Side-chain swaps in an antibody Fv against NapD

The target is the chaperone NapD from Alphaproteobacteria: MNVCGCLVHAAPDRVDGCAEDMLAMDGVEIHGRSDEGRFVVVVEDTPSLRASETIMALHQIPGVLSVTLTYHHFEDLTDTPAQAPLSSPTQSGAQTHDHL

The starting Fv, with VH and VL each numbered sequentially: VH: EVQLLESGGGLVQPGGSLRLSCAASGFTFSDYDMSWVRQAPGKGLEWVSSIRAYTGYTYYADSVKGRFTISRDNSKNTLYLQMNSLRAEDTAVYYCARFSSSPGSPVRYMDVWGQGTTVTVSS VL: QAVLTQPASLSASPGASASLTCTLRSGLNVDNKIIYWYQQKPGSPPQYLLRYYSDSSKQQGSGVPSRFSGSKDASANAGILLISGLQSEDEADYYCMIRRFGKYVFGGGTKLTVL

Co-folded model of the target and the binder:
Amino acid sequence: MNVCGCLVHAAPDRVDGCAEDMLAMDGVEIHGRSDEGRFVVVVEDTPSLRASETIMALHQIPGVLSVTLTYHHFEDLTDTPAQAPLSSPTQSGAQTHDHL
Amino acid sequence: EVQLLESGGGLVQPGGSLRLSCAASGFTFSDYDMSWVRQAPGKGLEWVSSIRAYTGYTYYADSVKGRFTISRDNSKNTLYLQMNSLRAEDTAVYYCARFSSSPGSPVRYMDVWGQGTTVTVSS
Amino acid sequence: QAVLTQPASLSASPGASASLTCTLRSGLNVDNKIIYWYQQKPGSPPQYLLRYYSDSSKQQGSGVPSRFSGSKDASANAGILLISGLQSEDEADYYCMIRRFGKYVFGGGTKLTVL
């Protein structure tokens, strides 16, 4: 499962409209917003679209000036015996989704 | 006039199966996303499943995933819900609902609802 | 913990205002959500009322009286449905809803009594 962090910058007259348009997208959550129309956005894979496809669609929203990928996390649930890593007891999960 | 009419509800034993139908009229069915929402007796609303127009992608509440299958037949203007492995907690009125479609806005809400069909899961 | 929490009931007098709250679970932020509102009268299916993201980005359902409006209380992490000038026909159950990753979540509903 791919989880991406993006910084999305919206034109001043479209800030709230861009927020609504992003929130209508299946794989998008807004985690923060500045007074200047910059959004911290999390994009995850969905049954319908990979995160990369959703990120490309963010660029098409009217009023989006830029989309910058800030991080990319791939969570591989497949265990490979030959690479059983030395586990870190301080490793925290990067999963941020809530229960519905 | 835009109408949705559900049918196929009834009494079924736990572990049984039932197929609900929703007949659509008064609009171009193939252009609209569709949904099932249920309401247990004396309880609130619970979204169950949705299906997209055109692409046909399906979404399920965790409570029904793997047991229920939403589908549509655009040639018959009909939405379906196949319910398998039914449990007592699936007892509810099941509503068919249409998502809104607005030019220039991707935001959708459920703008047309059917009357509902009652499913009772009891031994 | 429920994702959306609504009080089970609320009473208000005709002509007064009612303020119905929809509180998001900790870990969610109402400022980052579109809040949808539905009305359901006894024996009838729900009907869409409105959605609210902000004062500049909101939408009233077709035929919904202007005395219904949405807002947010950020300090309470809550969406708000305000019904002013209450009339007897406003007696109903009211549900809030949000969308998360292509799925929909309703609140438990508030029964509004106009007495």

Every structure here is a computed model of binder and target together, and every outcome is predicted from those models rather than measured.

1. The first candidate carries VH Y59R, in CDR-H2. The tyrosine hydrogen-bonds to NapD's loop residues D26 and S48 and rests against D26 and P47. In the prediction, this swap comes out far behind the starting design, which stays in place. The model cannot place the altered Fv reliably, so there are no new contacts to read. Arginine might seem a natural partner for an aspartate, but it probably cannot replace a rigid ring tipped with a hydroxyl.

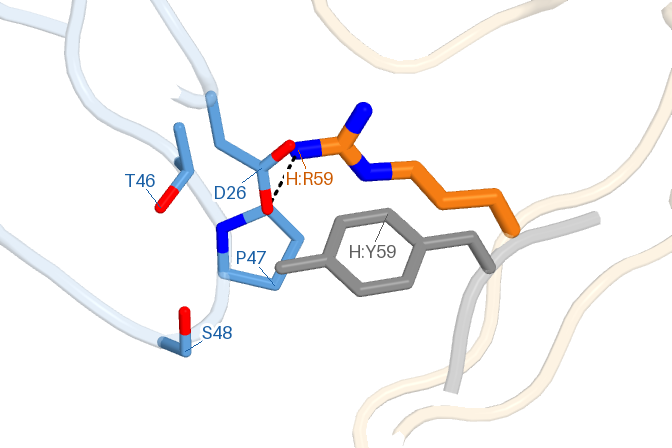
VH Y59R near NapD D26, T46, P47 and S48, with the old side chain gray, the new one orange and target residues blue. Throughout, dashed lines are the polar contacts of just the one model drawn; some don't hold up in repeat predictions, and the text doesn't count them.

2. Next is VL R99K, in CDR-L3. The arginine forms a salt bridge with target D26, leans on A24 and hydrogen-bonds to its backbone. This candidate comes out far ahead in the prediction and becomes the best design so far. Lysine keeps the bridge and the hydrogen bond but lies against D26 instead of A24. The Fv shifts, and VL N32 loses its bond to the backbone of target I30. A more compact charged group may fit better where NapD's helix gives way to a loop.

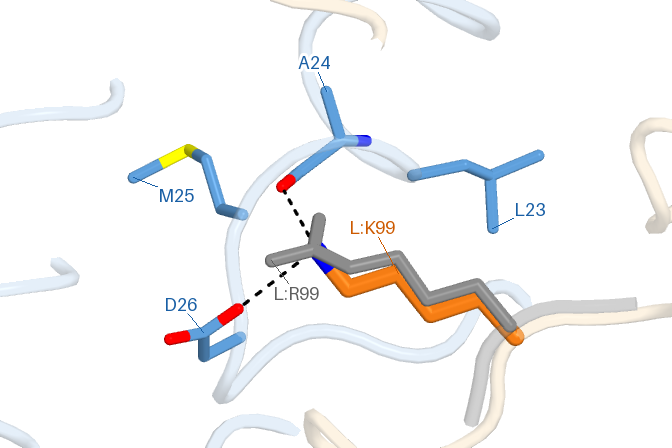
VL R99K beside NapD L23, A24, M25 and D26.

3. VL S57M changes a CDR-L2 serine that touches D16 and E20 on the target helix and hydrogen-bonds to E20. The prediction puts it behind the best design so far, and it is dropped. Methionine touches the same residues plus target G17, without the hydrogen bond. The Fv moves, and VL Y53 no longer rests on E20, suggesting that a long side chain crowds this spot.

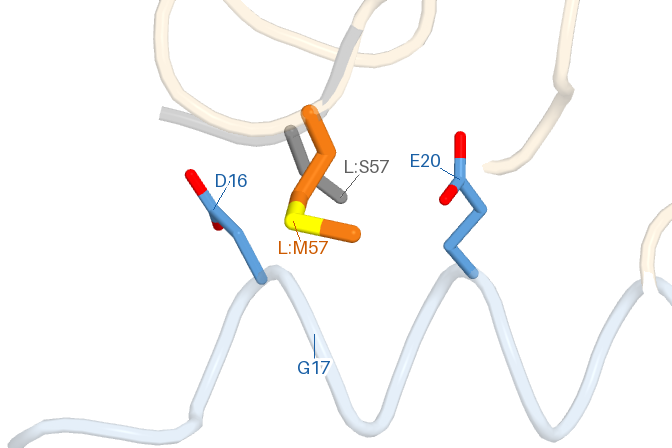
VL S57M with NapD D16, G17 and E20.

4. This candidate combines VH T58A with VL K33N. The CDR-H2 threonine only grazes target P47, while the CDR-L1 lysine makes a salt bridge with target E29. Together the swaps come out ahead in the prediction, and both are carried forward. The binder settles differently, with alanine still grazing P47 and asparagine just brushing target L23. These contacts do not explain the gain, and neither swap can be credited alone.

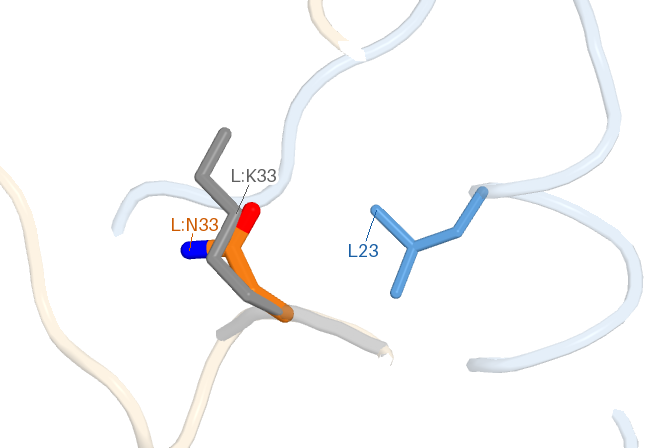
VL K33N near NapD L23, with the old binder overlaid on the new pose.

5. VH R52K arrives with VL S57A. The CDR-H2 arginine pairs with the charge of target D26, and the serine by now simply rests against target D16 and E20. The candidate comes out ahead in the prediction, making it the best design so far. Lysine preserves the salt bridge, and alanine preserves the helix contacts. Smaller side chains may sit more comfortably here, though the contacts show no clear cause and the two effects cannot be separated.

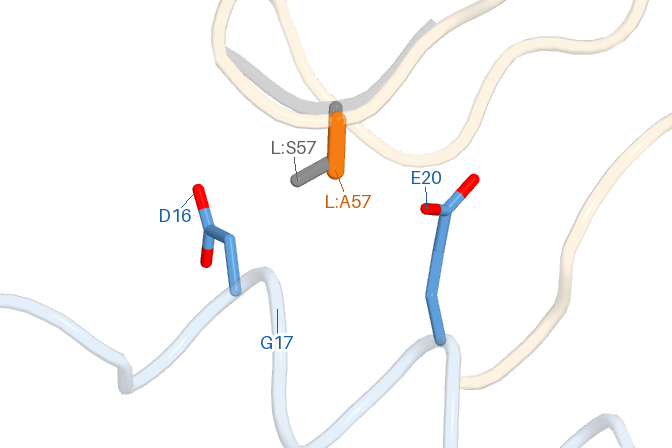
VL S57A alongside NapD D16, G17 and E20.

6. VH R108K alters a CDR-H3 residue that has no lasting contact with NapD. The prediction comes out level with the best design so far, so arginine stays. Lysine finds no regular partner either, as seems reasonable for a swap that preserves charge away from the target.

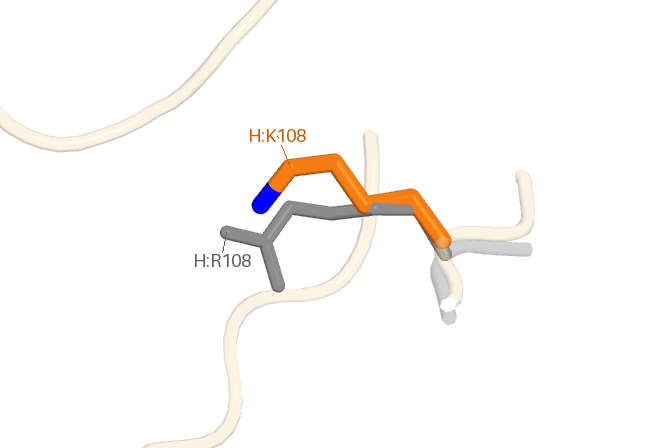
VH R108K, with no NapD residue close enough to draw.

7. Now VH Y57F is paired with VL R51K. The CDR-H2 tyrosine lies against target P47 and S48, and the arginine, a framework residue, forms a salt bridge with target E20. The pair lands far behind in the prediction and is set aside. Both new residues keep those contacts. Elsewhere, VL R100 comes to rest on target E29, while VH P106 leaves target A24. Either the missing hydroxyl or lysine's shorter reach could matter; this candidate alone cannot distinguish them.

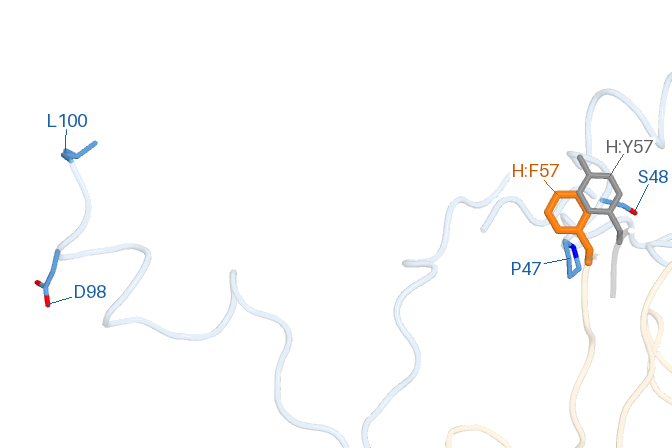
VH Y57F with NapD P47, S48, D98 and L100.

8. The swaps here are VH P106G and VL N32D. The CDR-H3 proline sits on D21 and A24 of the target helix, and the CDR-L1 asparagine on I30 and H31 of a target strand. They come out about even in the prediction, and neither is kept. Glycine hardly reaches A24, whereas aspartate retains the strand contacts and adds a hydrogen bond to the backbone of target G32. A loss and a gain may cancel, or both may be minor.

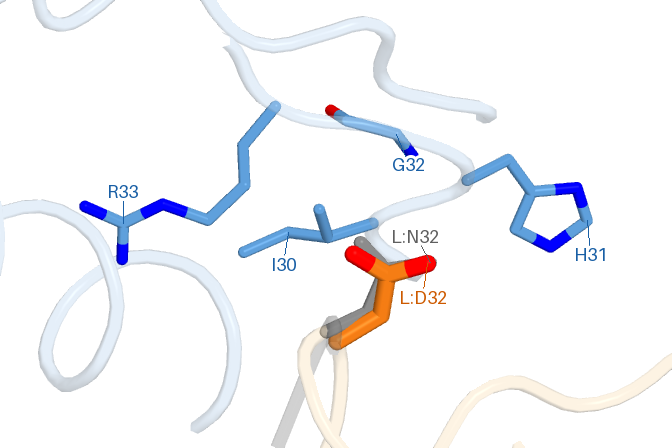
VL N32D beside NapD I30, H31, G32 and R33.

9. VH Y57V replaces the ring that lies against target P47 and S48. The prediction shows essentially no change, so the best design so far keeps its tyrosine. Valine touches the same residues, although VH Y59 loses its contact with target T46 and its hydrogen bond to S48. The position apparently does not need an aromatic ring.

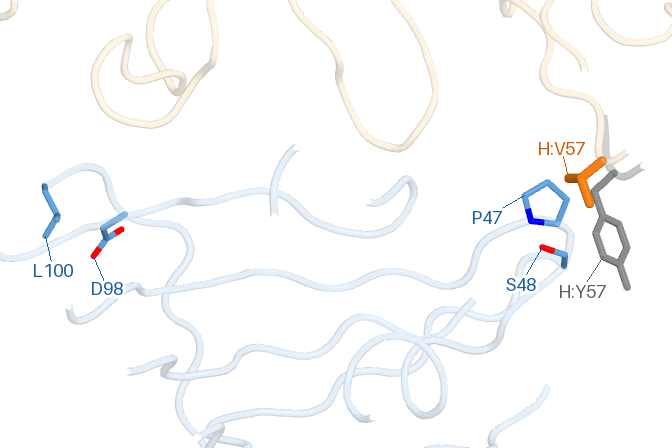
VH Y57V near NapD P47, S48, D98 and L100.

10. VH V107Y comes with VL Y53L. The CDR-H3 valine presses on target E20. The CDR-L2 tyrosine spreads across target D16, A19, E20 and L23 and hydrogen-bonds to R33. This candidate falls far behind in the prediction and is discarded. The new VH tyrosine has no stable contact with NapD, and leucine reaches only A19 and E20. Both swaps plausibly loosen the fit along the helix, in unknown proportions.

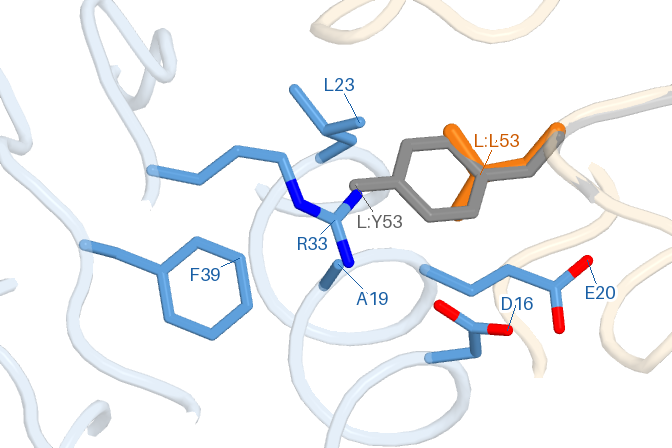
VL Y53L among NapD D16, A19, E20, L23, R33 and F39.

11. VH Y57V returns, together with VH V107R. The original residues touch target P47 and S48, and target E20, respectively. The prediction places the pair far behind, leaving the best design so far unchanged. VH V57 holds the loop contacts, but arginine makes no lasting contact, despite the acidic helix nearby. Since VH Y57V alone is level, VH V107R is the likely cause, perhaps because a long charged chain cannot tuck in where valine does.

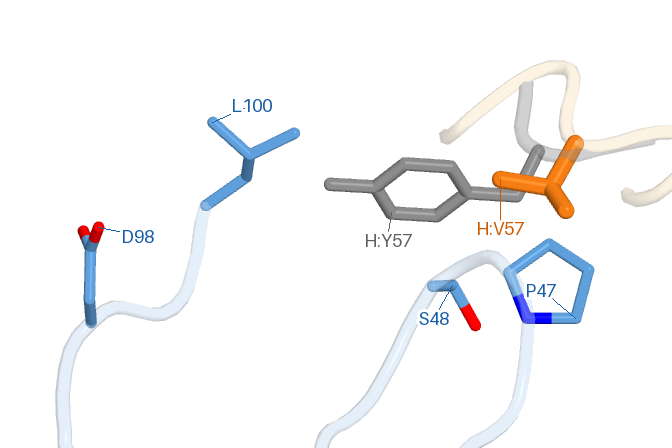
VH Y57V shown with NapD P47, S48, D98 and L100.

12. VL N32L changes the asparagine that rests on target I30 and H31. It comes out neither ahead nor behind in the prediction and is not adopted. Leucine extends the contact to target G32 and R33. Near NapD's C-terminus, D98 gains salt bridges with VL R25 and VL R100, and target H97 meets VL F101. That tail may be too mobile to contribute much; added contacts need not improve a design.

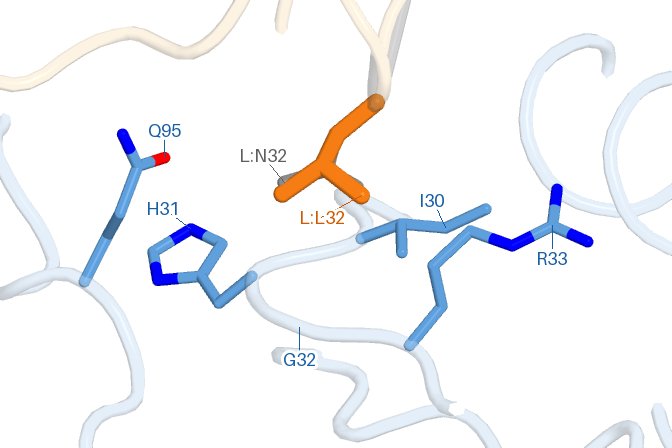
VL N32L with NapD I30, H31, G32, R33 and Q95.

13. VH P106G and VH V107A change neighbors in CDR-H3, where proline covers target D21 and A24 and valine covers E20. The candidate comes out behind in the prediction and goes no further. Glycine only skims D21 and A24, alanine only skims A24, and VL Y53 loses touch with E20. The trimmed loop probably offers too little surface to the helix. Because VH P106G appears in an earlier level candidate, suspicion leans toward the loss of valine.

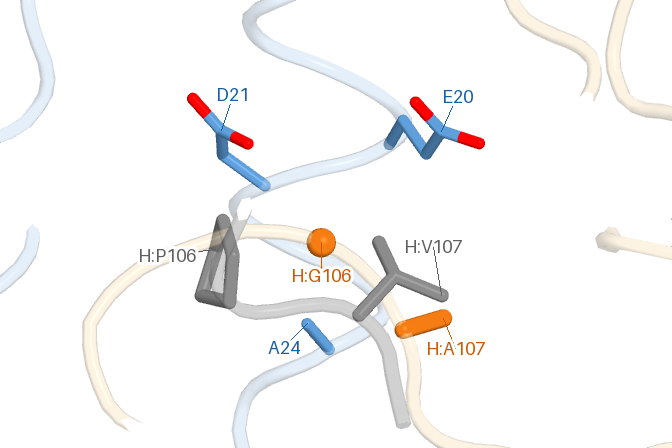
VH P106G and VH V107A facing NapD E20, D21 and A24.

14. This candidate joins VH V107G to VL N32L, replacing the valine on target E20 and the asparagine on target I30 and H31. It finishes far behind in the prediction, and neither swap is retained. Leucine again spans target I30 to R33, while glycine scarcely meets A24. As the Fv shifts, VL K99 gains hydrogen bonds to the backbone of target L23 and M25, and VL R100 leans on E29. However, VH Y59 loses its bond to target S48, VH P106 leaves A24, and VL Y53 leaves E20. With VL N32L level by itself, the missing valine is the probable cause.

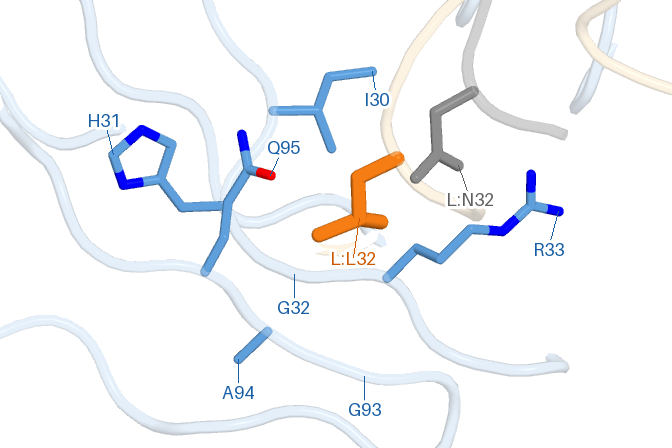
VL N32L near NapD I30 to R33 and G93 to Q95.

15. VH P106S is tried with VL N32F. Proline contacts target D21 and A24, and asparagine contacts target I30 and H31. The predicted result is roughly a tie, so the best design so far stands. Serine hydrogen-bonds to D21, and phenylalanine lies along the target strand from I30 to R33. Both positions seem open to different chemistry, although the effects could be offsetting each other.

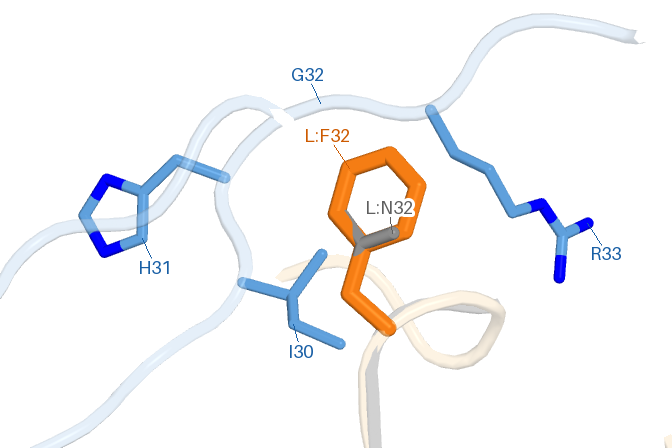
VL N32F alongside NapD I30, H31, G32 and R33.

16. VL R51K now appears alone, at the framework arginine that bridges to target E20. In the prediction it comes out far behind, and arginine remains. Lysine still forms the bridge, yet VH P106 parts from target A24, VL Y53 parts from E20, and VL K99 no longer lies against D26. Arginine's reach and broad, flat tip may set the spacing for the surrounding interface. This swap could by itself account for the result of candidate 7.

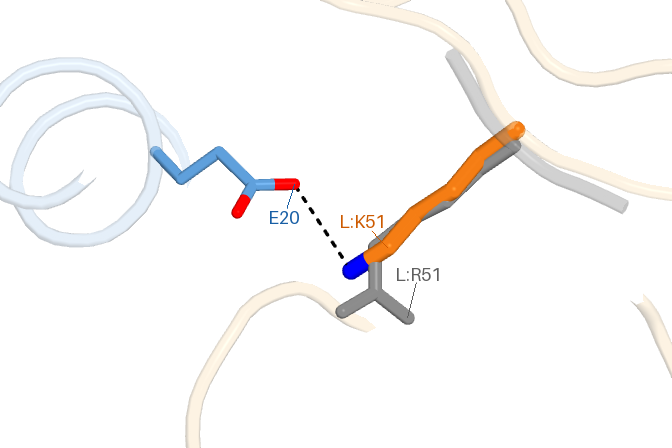
VL R51K opposite NapD E20.

17. VL K99V and VL F101R both fall in CDR-L3. The lysine bonds to the backbone of target A24, and both rests on and bridges to D26. The phenylalanine covers target G27, V28, E29, V42 and E44. The prediction leaves this candidate far behind, and it is not kept. Valine has no dependable contact, while arginine lies on E29 and forms salt bridges with E29 and E44. The Fv shifts, VH Y59 leaves target T46, VL Y53 leaves E20, and VL S56 trades its hydrogen bond to D16 for simple contact. The new charge pairs apparently cannot repay the combined losses.

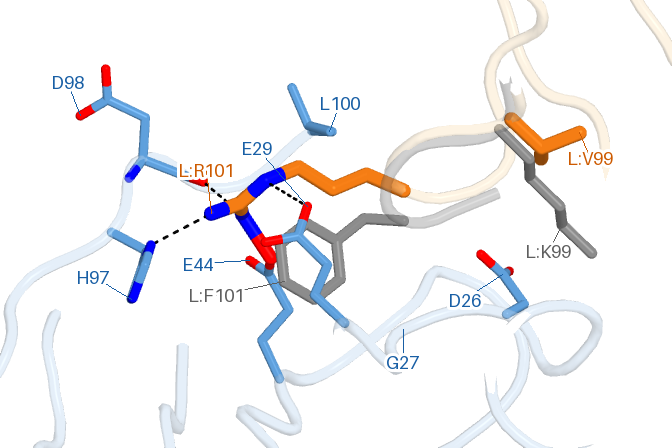
VL F101R and VL K99V with NapD residues including D26, G27, E29 and E44.

The best design overall is candidate 5, which comes out far ahead of the start in the prediction and has a confidently modeled interface. It carries VH R52K and T58A, and VL K33N, S57A and R99K: VH: EVQLLESGGGLVQPGGSLRLSCAASGFTFSDYDMSWVRQAPGKGLEWVSSIKAYTGYAYYADSVKGRFTISRDNSKNTLYLQMNSLRAEDTAVYYCARFSSSPGSPVRYMDVWGQGTTVTVSS VL: QAVLTQPASLSASPGASASLTCTLRSGLNVDNNIIYWYQQKPGSPPQYLLRYYSDSAKQQGSGVPSRFSGSKDASANAGILLISGLQSEDEADYYCMIKRFGKYVFGGGTKLTVL

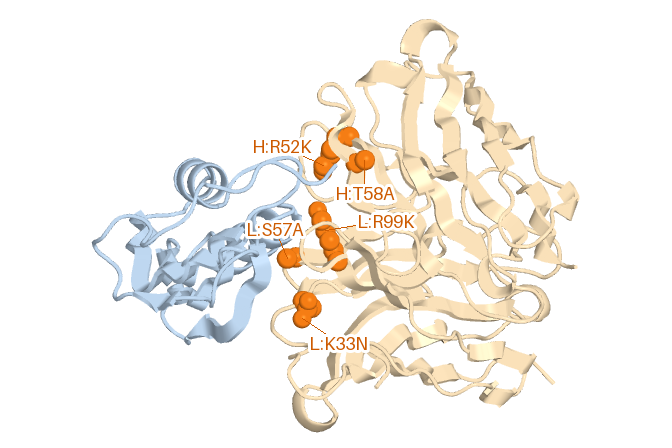
The whole final complex, with NapD pale blue, the Fv pale orange and side chains that differ from the start as orange spheres.

Along NapD's acidic helix, the predictions favor arginine at VL 51 and a compact valine at VH 107, both meeting target E20. They also favor keeping VL Y53 across the helix face, though it is only replaced as part of a pair. VL 57 is best kept small. VL S54 and S56 hydrogen-bond to target D16, and VL I34 touches E20 and L23, but these positions are never varied.

Around target D26, the preferred arrangement is lysine at VL 99 and tyrosine at VH 59, supported by a positive charge at VH 52 and the backbone of VL G102. Next to it, VL F101 lays an aromatic ring over the target strands, although its separate contribution is untested, and VL R100 pairs with target E29. There appears to be more freedom at VH 57, VH 108 and VL 32, and possibly at VH 106.

The predictions argue against arginine at VH 59, a long side chain at VL 57, and either enlarging or shrinking VH V107. They also caution against treating arginine and lysine as interchangeable: the same swap comes out far ahead at VL 99, level at VH 108 and far behind at VL 51. On this acidic surface, positive charge seems to help only where the side chain's length and shape also fit.